The target is a glutaredoxin domain-containing protein: MEVNVYSIPTCAWCEKLKTWMKKKKISFIEHDLTESDSARDEMIEKSHQMATPVTIVKFFEEKEEDGEIIKTLVKENVVVGFEEKKLEAALKEE

The starting binder is a nanobody (VHH): EVQLVESGGGLVQAGGSLRLSCVASGIPISDLFLAWYRQPPGNERDWVATITSDKPFYADSVKGRFTVSRDNAKNTLYLQMNSLEPEDTATYYCWDMLYGIWGQGTLVTVSS

Folding the sequences together gives this model.
Amino acid sequence: MEVNVYSIPTCAWCEKLKTWMKKKKISFIEHDLTESDSARDEMIEKSHQMATPVTIVKFFEEKEEDGEIIKTLVKENVVVGFEEKKLEAALKEE
Amino acid sequence: EVQLVESGGGLVQAGGSLRLSCVASGIPISDLFLAWYRQPPGNERDWVATITSDKPFYADSVKGRFTVSRDNAKNTLYLQMNSLEPEDTATYYCWDMLYGIWGQGTLVTVSS
């Protein structure tokens, strides 16, 4: 499971989200929208809006083929804003 | 210090075209994260279009009719609006997410 958080430094809801994730001991990758055009593109492509925070949760399946580990994306959940029930659901592979 | 000023609004008949401009001052436009919004009379502001590096994004209601672009040399964001409909009537705003700054808006009226 890979958790990606898209934020800006001045966003109060972004700080609340990050604090909530730390409390829950959820590891996440922070994408600062002030520093990355590719992060901006991903945020809009997946959320279909100009809002922060955006959380993208990715689930992978690993298979061994020809002696190599192949990592395949099997599920992706997108949560816009700090929506605690939606975030809890998104963190489960169901 | 950072300011956004929209222009190019006006009265146009249905099926017509307008080009809106948003001129930034105080910072290069390449350092902003800009979007076009619109507020129809008596309604909330709705997202219209955004451009990141050179990749445009549109609300479904304007896809195929509107084109967002920017000219870094002129420090200007553009919105080309074609095939205008009466429901496109709104005050159009330029907004920057990074600084939380709105322009003053430019009124577009589309008559039937």

The site combines a helical stretch of the target, carrying D37, R40, D41, M43, I44 and E45, with neighboring loops. Target M50, on one of those loops, is surrounded by binder F33, A35, W47, T50, W95 and M97, while CDR2 faces the charged helix. Numbering is sequential along each chain and follows no antibody scheme. All structures here are predictions, and every outcome is inferred from them, with nothing measured.

## Round 1: L98F

Binder L98, in CDR3, rests against target T34. With phenylalanine there, the design ranks higher and becomes the parent sequence. The ring keeps T34 and also reaches target I8, L33 and R40, while binder M97 picks up I8. The larger side chain probably fills a hollow that leucine only partly covers.

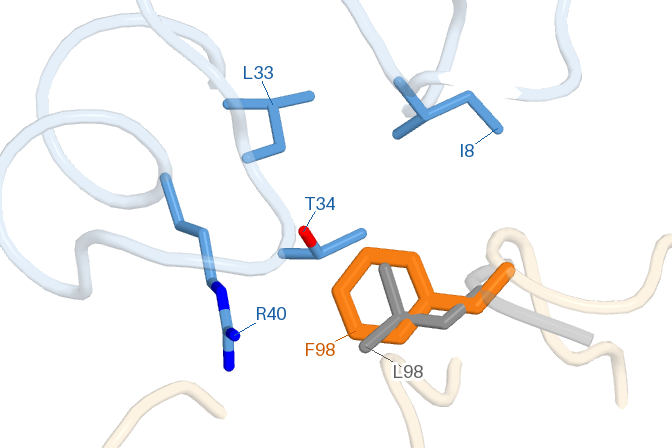
L98F beside target I8, L33, T34 and R40, with the old side chain gray, the new one orange and target residues blue. In every panel, a dashed line is a polar contact in that particular model; the discussion ignores those that don't recur across predictions.

## Round 2: L34D

In CDR1, binder L34 only grazes target M50. Aspartate leaves the ranking about level and is not carried forward. Its contact with M50 is just as marginal, which may be why such a different side chain hardly registers.

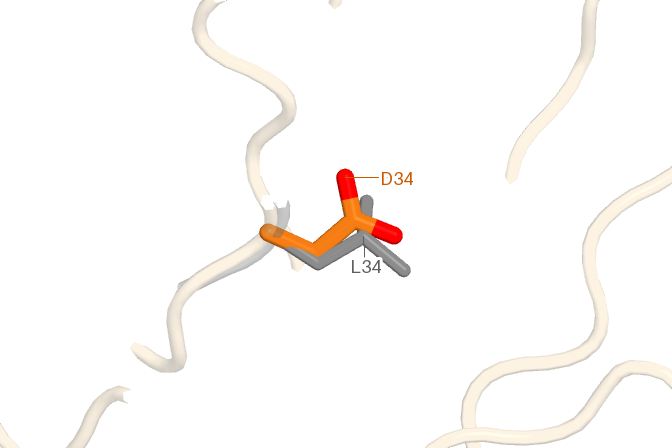
L34D, with no target residue close enough to draw.

## Round 3: F33Y/T50N/S53I

Binder F33, in CDR1, lies against target R40, M43, I44 and M50. In CDR2, T50 touches target I44 and M50, and S53 hydrogen-bonds to target D37. The combination is a poorer predicted binder and is dropped.

The pose shifts. Y33 hydrogen-bonds to target R40 but leaves M43, N50 bonds to the backbone of target H48 and M50 but leaves I44, and I53 has no stable partner. Binder T52 and K55 also lose their polar links to target D41 and E45. The new bonds apparently do not repay the losses, though no single edit can be blamed yet.

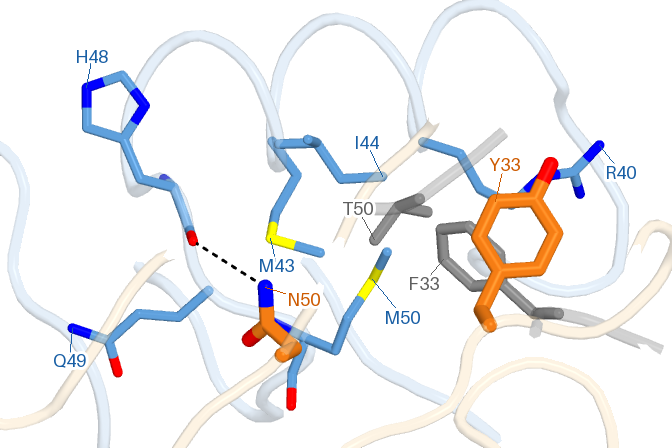
F33Y and T50N with target R40, M43, I44, H48, Q49 and M50.

## Round 4: L32F/S53G/F57V

Binder L32 in CDR1 brushes target R40, S53 bonds to target D37, and F57 in CDR2 covers target D41, I44 and E45. This variant ranks far lower, so the parent sequence stays. The calculation cannot place it reliably on the target. Taking the F57 ring off the helix is a plausible cause, but that edit is not tested alone.

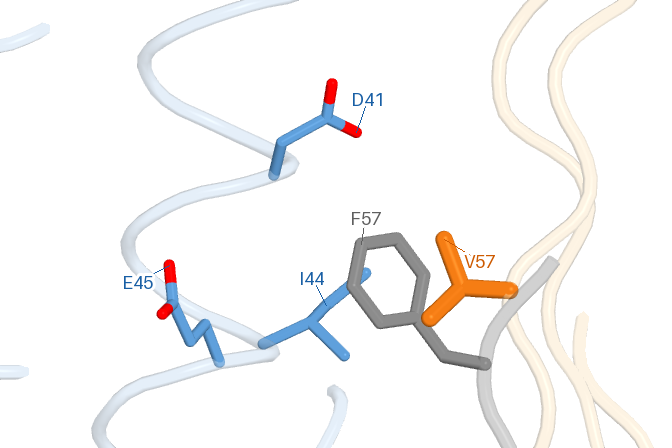
F57V with target D41, I44 and E45.

## Round 5: T50N

This edit from round 3 now comes alone, replacing the binder threonine that touches target I44 and M50. Predicted binding is weaker, and T50 stays. Asparagine keeps M50, but both it and binder W47 lose contact with I44. A polar amide probably suits this greasy patch less well than threonine, which offers a methyl group.

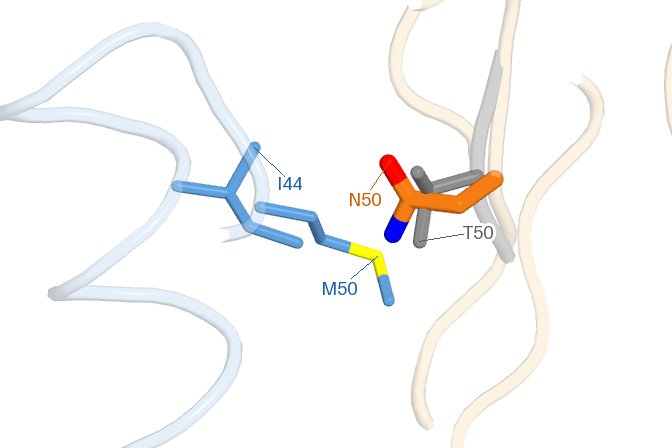
T50N beside target I44 and M50.

## Round 6: T50L/T52K/F98W

Binder T50 meets target I44 and M50, binder T52 in CDR2 leans on target R40 and hydrogen-bonds to D41, and F98 sits among target I8, L33, T34 and R40. The calculation strongly disfavors the set, which is discarded. No dependable pose emerges. Lysine could be repelled by R40, or tryptophan could be too large for the hollow, but the effects cannot be separated here.

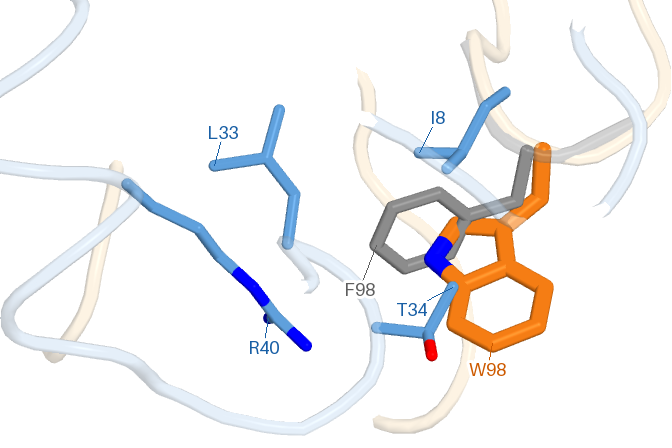
F98W laid onto the parent sequence's pose, with target I8, L33, T34 and R40.

## Round 7: T50L

Leucine alone now replaces binder T50 next to target I44 and M50. Predicted binding is essentially unchanged, and the parent sequence stays. Leucine holds both contacts, consistent with a preference for nonpolar surface here, although binder W47, F57 and M97 lose touch with target I44, D41 and I8, respectively. T50L by itself therefore does not explain round 6.

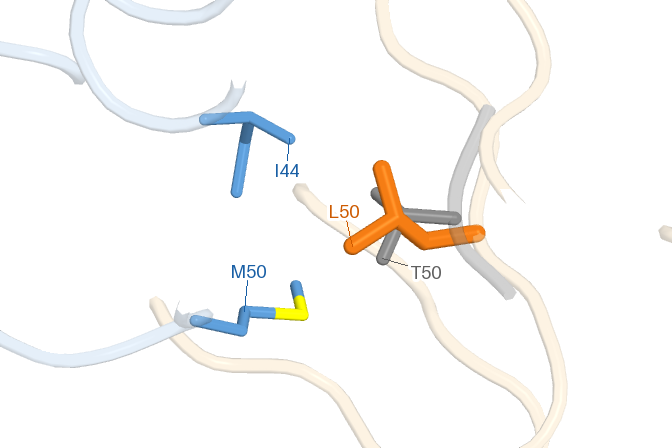
T50L beside target I44 and M50.

## Round 8: T52Y

Binder T52, which touches target R40 and hydrogen-bonds to D41, becomes tyrosine. The result is a much poorer predicted binder and is not kept. There is no trustworthy complex to inspect, but a bulky ring probably cannot fit where a short polar side chain sits close to the helix.

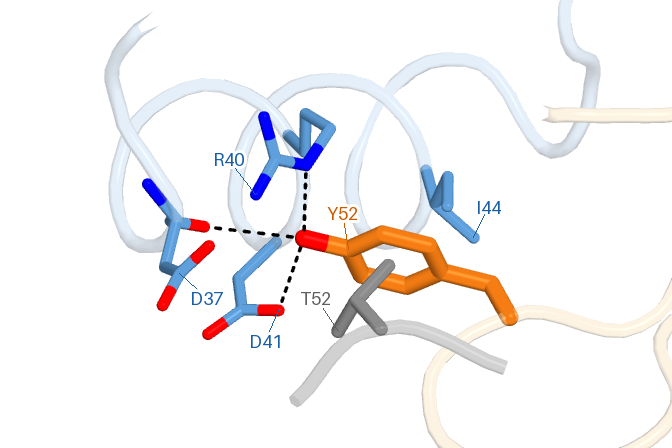
T52Y with target D37, R40, D41 and I44.

## Round 9: F33P

Binder F33 spans target R40, M43 and I44 on the helix and M50 on the loop. With proline, the design ranks far lower and is set aside. Its placement on the target is uncertain. Proline both removes the aromatic surface and constrains the backbone, and either could be responsible.

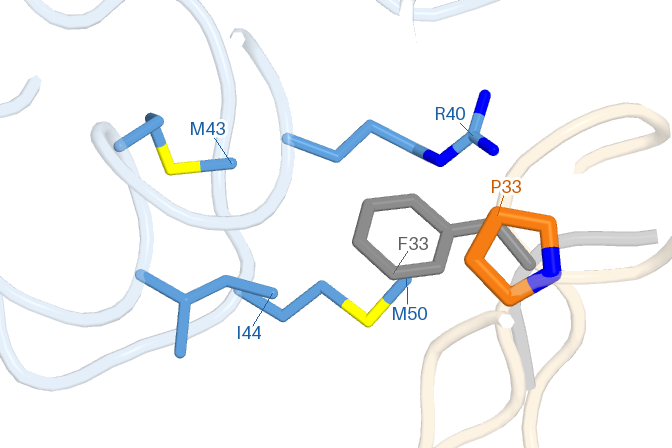
F33P with target R40, M43, I44 and M50.

## Round 10: S53G

This edit removes the binder serine that hydrogen-bonds to target D37. The calculation has no real preference, so S53 remains. Glycine makes only glancing contact with D37, and binder W47 slips off target I44. The hydrogen bond seems dispensable, which points to L32F, F57V or the combination as the trouble in round 4.

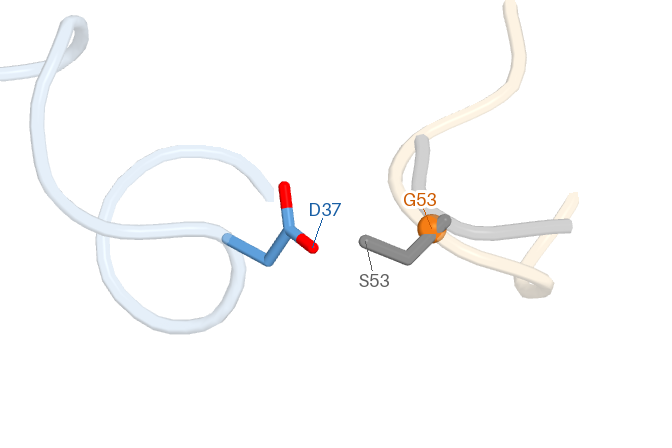
S53G beside target D37.

## Round 11: F98G

Glycine replaces the binder ring nestled among target I8, L33, T34 and R40. Predicted binding is far weaker, and F98 stays. No convincing pose is found. Glycine, leucine and phenylalanine rank in order of size, suggesting that filling this hollow matters, though added loop flexibility may also count against glycine.

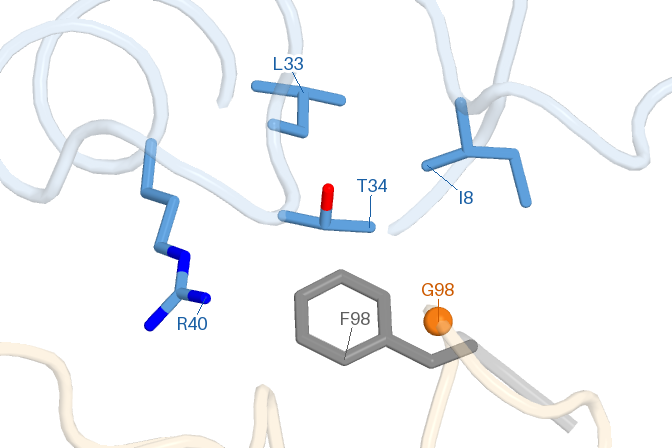
F98G with target I8, L33, T34 and R40.

## Round 12: T52N/K55N/M97L

Binder T52 contacts target R40 and D41, K55 in CDR2 forms a salt bridge with target E45, and M97 in CDR3 touches target I8, M50, A51 and T52. The calculation strongly favors this variant, and all three edits enter the parent sequence.

N52 hydrogen-bonds to target R40, D41 and the backbone of D37, and N55 also bonds to D41. L97 keeps the methionine's contacts except I8. Elsewhere, binder Y37 gains a hydrogen bond to target Q49, and binder W95 trades its packing against target M50 for a bond to that residue's backbone. The richer polar network may explain the gain, as may a better fit of leucine, but the credit belongs to the set.

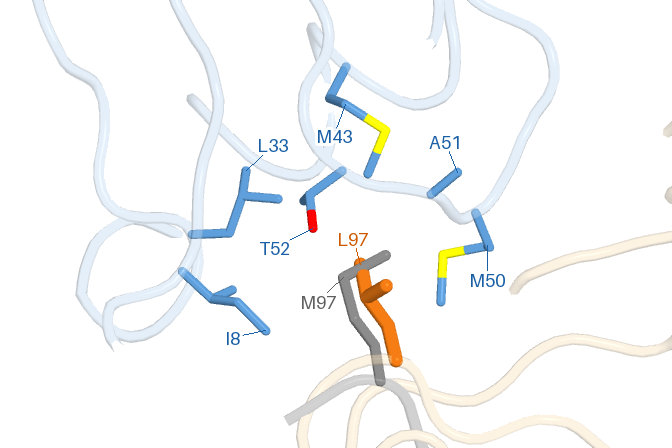
M97L with target I8, L33, M43, M50, A51 and T52.

## Round 13: L34G/A35L/T50L

These binder positions all lie near target M50: L34 skims it, A35 in CDR1 sits against it, and T50 touches it along with target I44. The design ranks far lower and is dropped. It has no reliable binding geometry. Larger residues at 35 and 50 may together crowd M50, or glycine may loosen the supporting backbone.

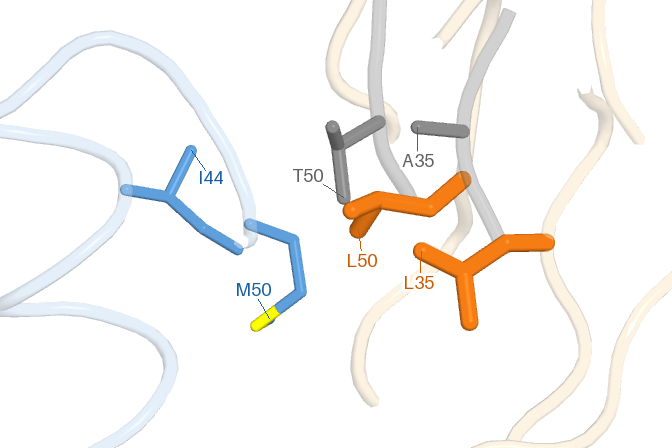
T50L and A35L with target I44 and M50.

## Round 14: F33N

A small amide replaces the binder ring that covers target R40, M43, I44 and M50. This is strongly disfavored by the calculation, and F33 is retained. The complex cannot be modelled with confidence. Since asparagine lacks proline's backbone restriction, lost hydrophobic surface is the simplest explanation shared with round 9.

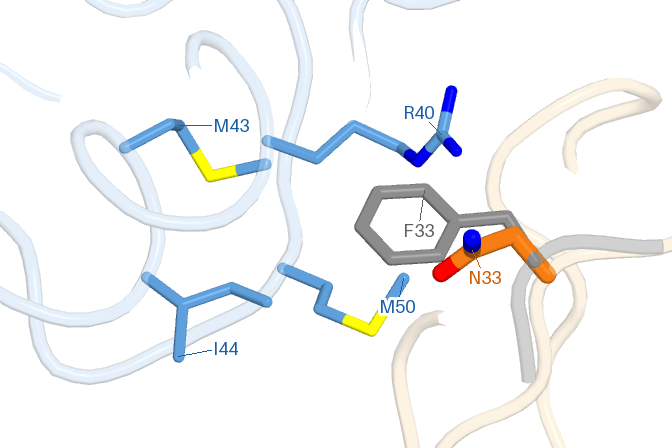
F33N with target R40, M43, I44 and M50.

## Round 15: D54E

Binder D54 is in CDR2 but has no consistent contact with the target. Glutamate ranks about the same and is not adopted. It finds no partner either, so lengthening the side chain while keeping its charge presumably changes little at the interface.

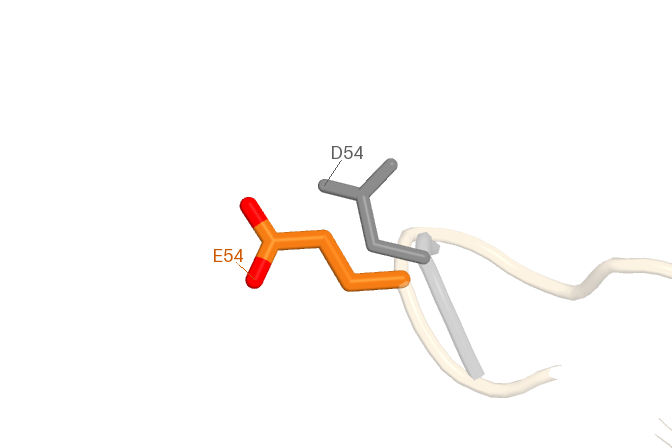
D54E, with no target residue near enough to show.

## Round 16: L34I/T50L/L97V

Binder L34 lies at the edge of target M50, T50 meets target I44 and M50, and L97 rests on target M50, A51 and T52. Predicted binding is much weaker, leaving the parent sequence in place. Without a credible pose, contacts cannot explain the drop. Valine may be too short to reach the target loop, but the other edits could contribute, even though T50L was neutral in an earlier background.

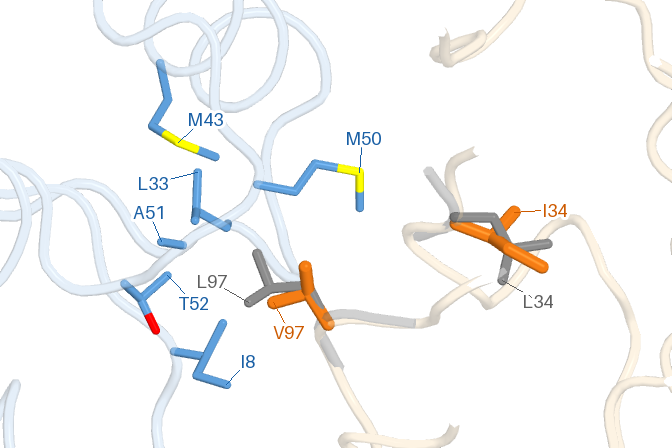
L97V and L34I with target I8, L33, M43, M50, A51 and T52.

## Round 17: N55R

Binder N55 hydrogen-bonds to target D41. Arginine gives a better predicted binder, which becomes the parent sequence. R55 lies against D41 and forms a salt bridge with it, while binder N52 loses its hydrogen bond to target R40. Charge pairing and the added packing probably outweigh that loss.

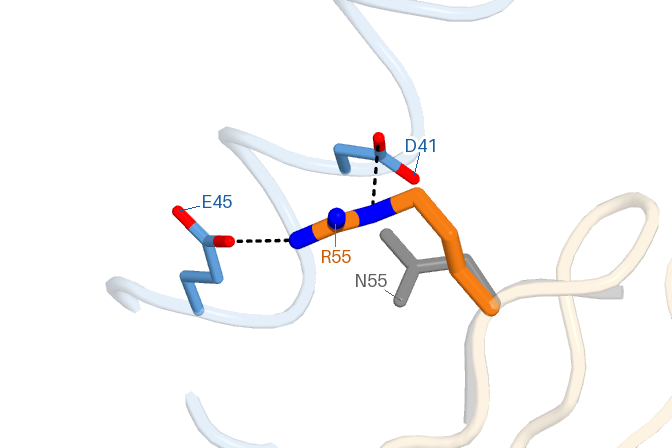
N55R with target D41 and E45.

## Round 18: F33L

This edit keeps a hydrophobic side chain where binder F33 contacts target R40, M43, I44 and M50. The variant ranks lower and is not kept. Leucine still reaches R40 and M50 but misses M43 and I44, and binder Y37 loses its bond to target Q49. It costs less than proline or asparagine did, suggesting that hydrophobicity helps but the ring is needed to span the patch.

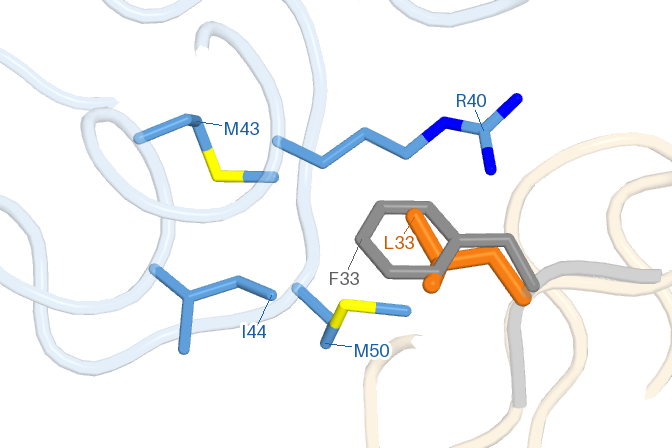
F33L with target R40, M43, I44 and M50.

## Round 19: W95E

Binder W95, in CDR3, hydrogen-bonds to the backbone of target M50. Glutamate is disfavored by the calculation, so W95 stays. E95 scarcely reaches M50, and the bond from binder Y37 to target Q49 disappears, although N52 regains its bond to target R40. Glutamate lacks both the indole's hydrogen-bond donor and its bulk, and either may matter.

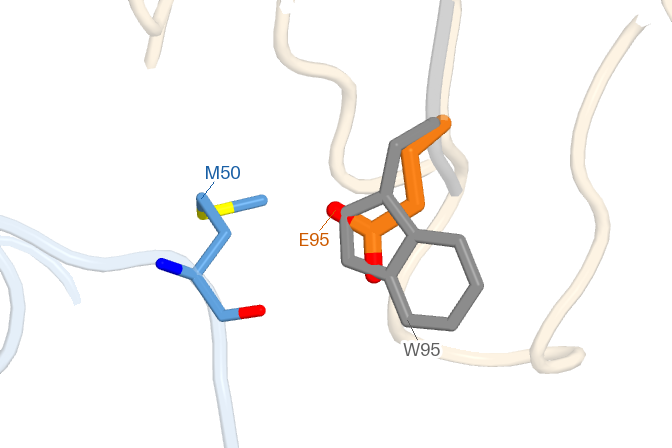
W95E beside target M50.

## What the predictions favor

The best design overall comes from round 17. It carries T52N/K55R/M97L/L98F relative to the start, ranks far higher, and has a confidently predicted interface.

Its sequence is: EVQLVESGGGLVQAGGSLRLSCVASGIPISDLFLAWYRQPPGNERDWVATINSDRPFYADSVKGRFTVSRDNAKNTLYLQMNSLEPEDTATYYCWDLFYGIWGQGTLVTVSS

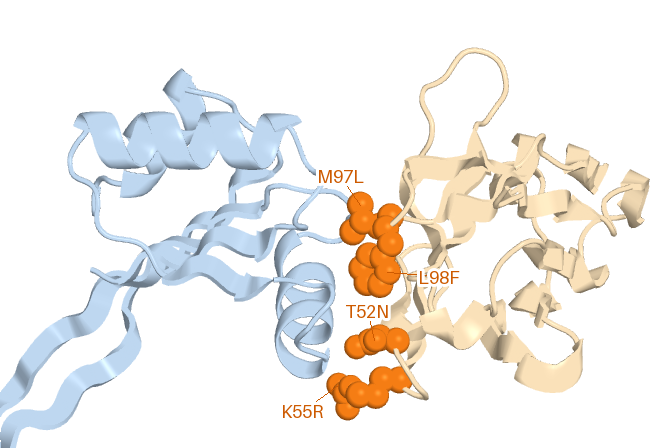
The final complex, with the target pale blue, the binder pale orange and side chains that differ from the start as orange spheres.

The predictions favor a closely fitted hydrophobic center. Phenylalanine is the best residue tried at binder 33, bridging the target helix and M50, and at binder 98, against target I8, L33, T34 and R40. Binder A35, T50 and L97 enclose target M50, whose backbone hydrogen-bonds to binder W95 and framework Y37. Binder W47 and F57 add aromatic cover over target I44.

Along the helix, the favored design pairs target D41 with a compact polar residue at binder 52 and arginine at 55. Binder 34, 53 and 54 tolerate the single edits tried, without gain.

The calculation argues against shrinking the rings at binder 33 or 98, or putting tyrosine at 52, asparagine at 50 or glutamate at 95. A35L, T52K, F57V, L97V and F98W also deserve caution, though each appears only within a strongly disfavored combination.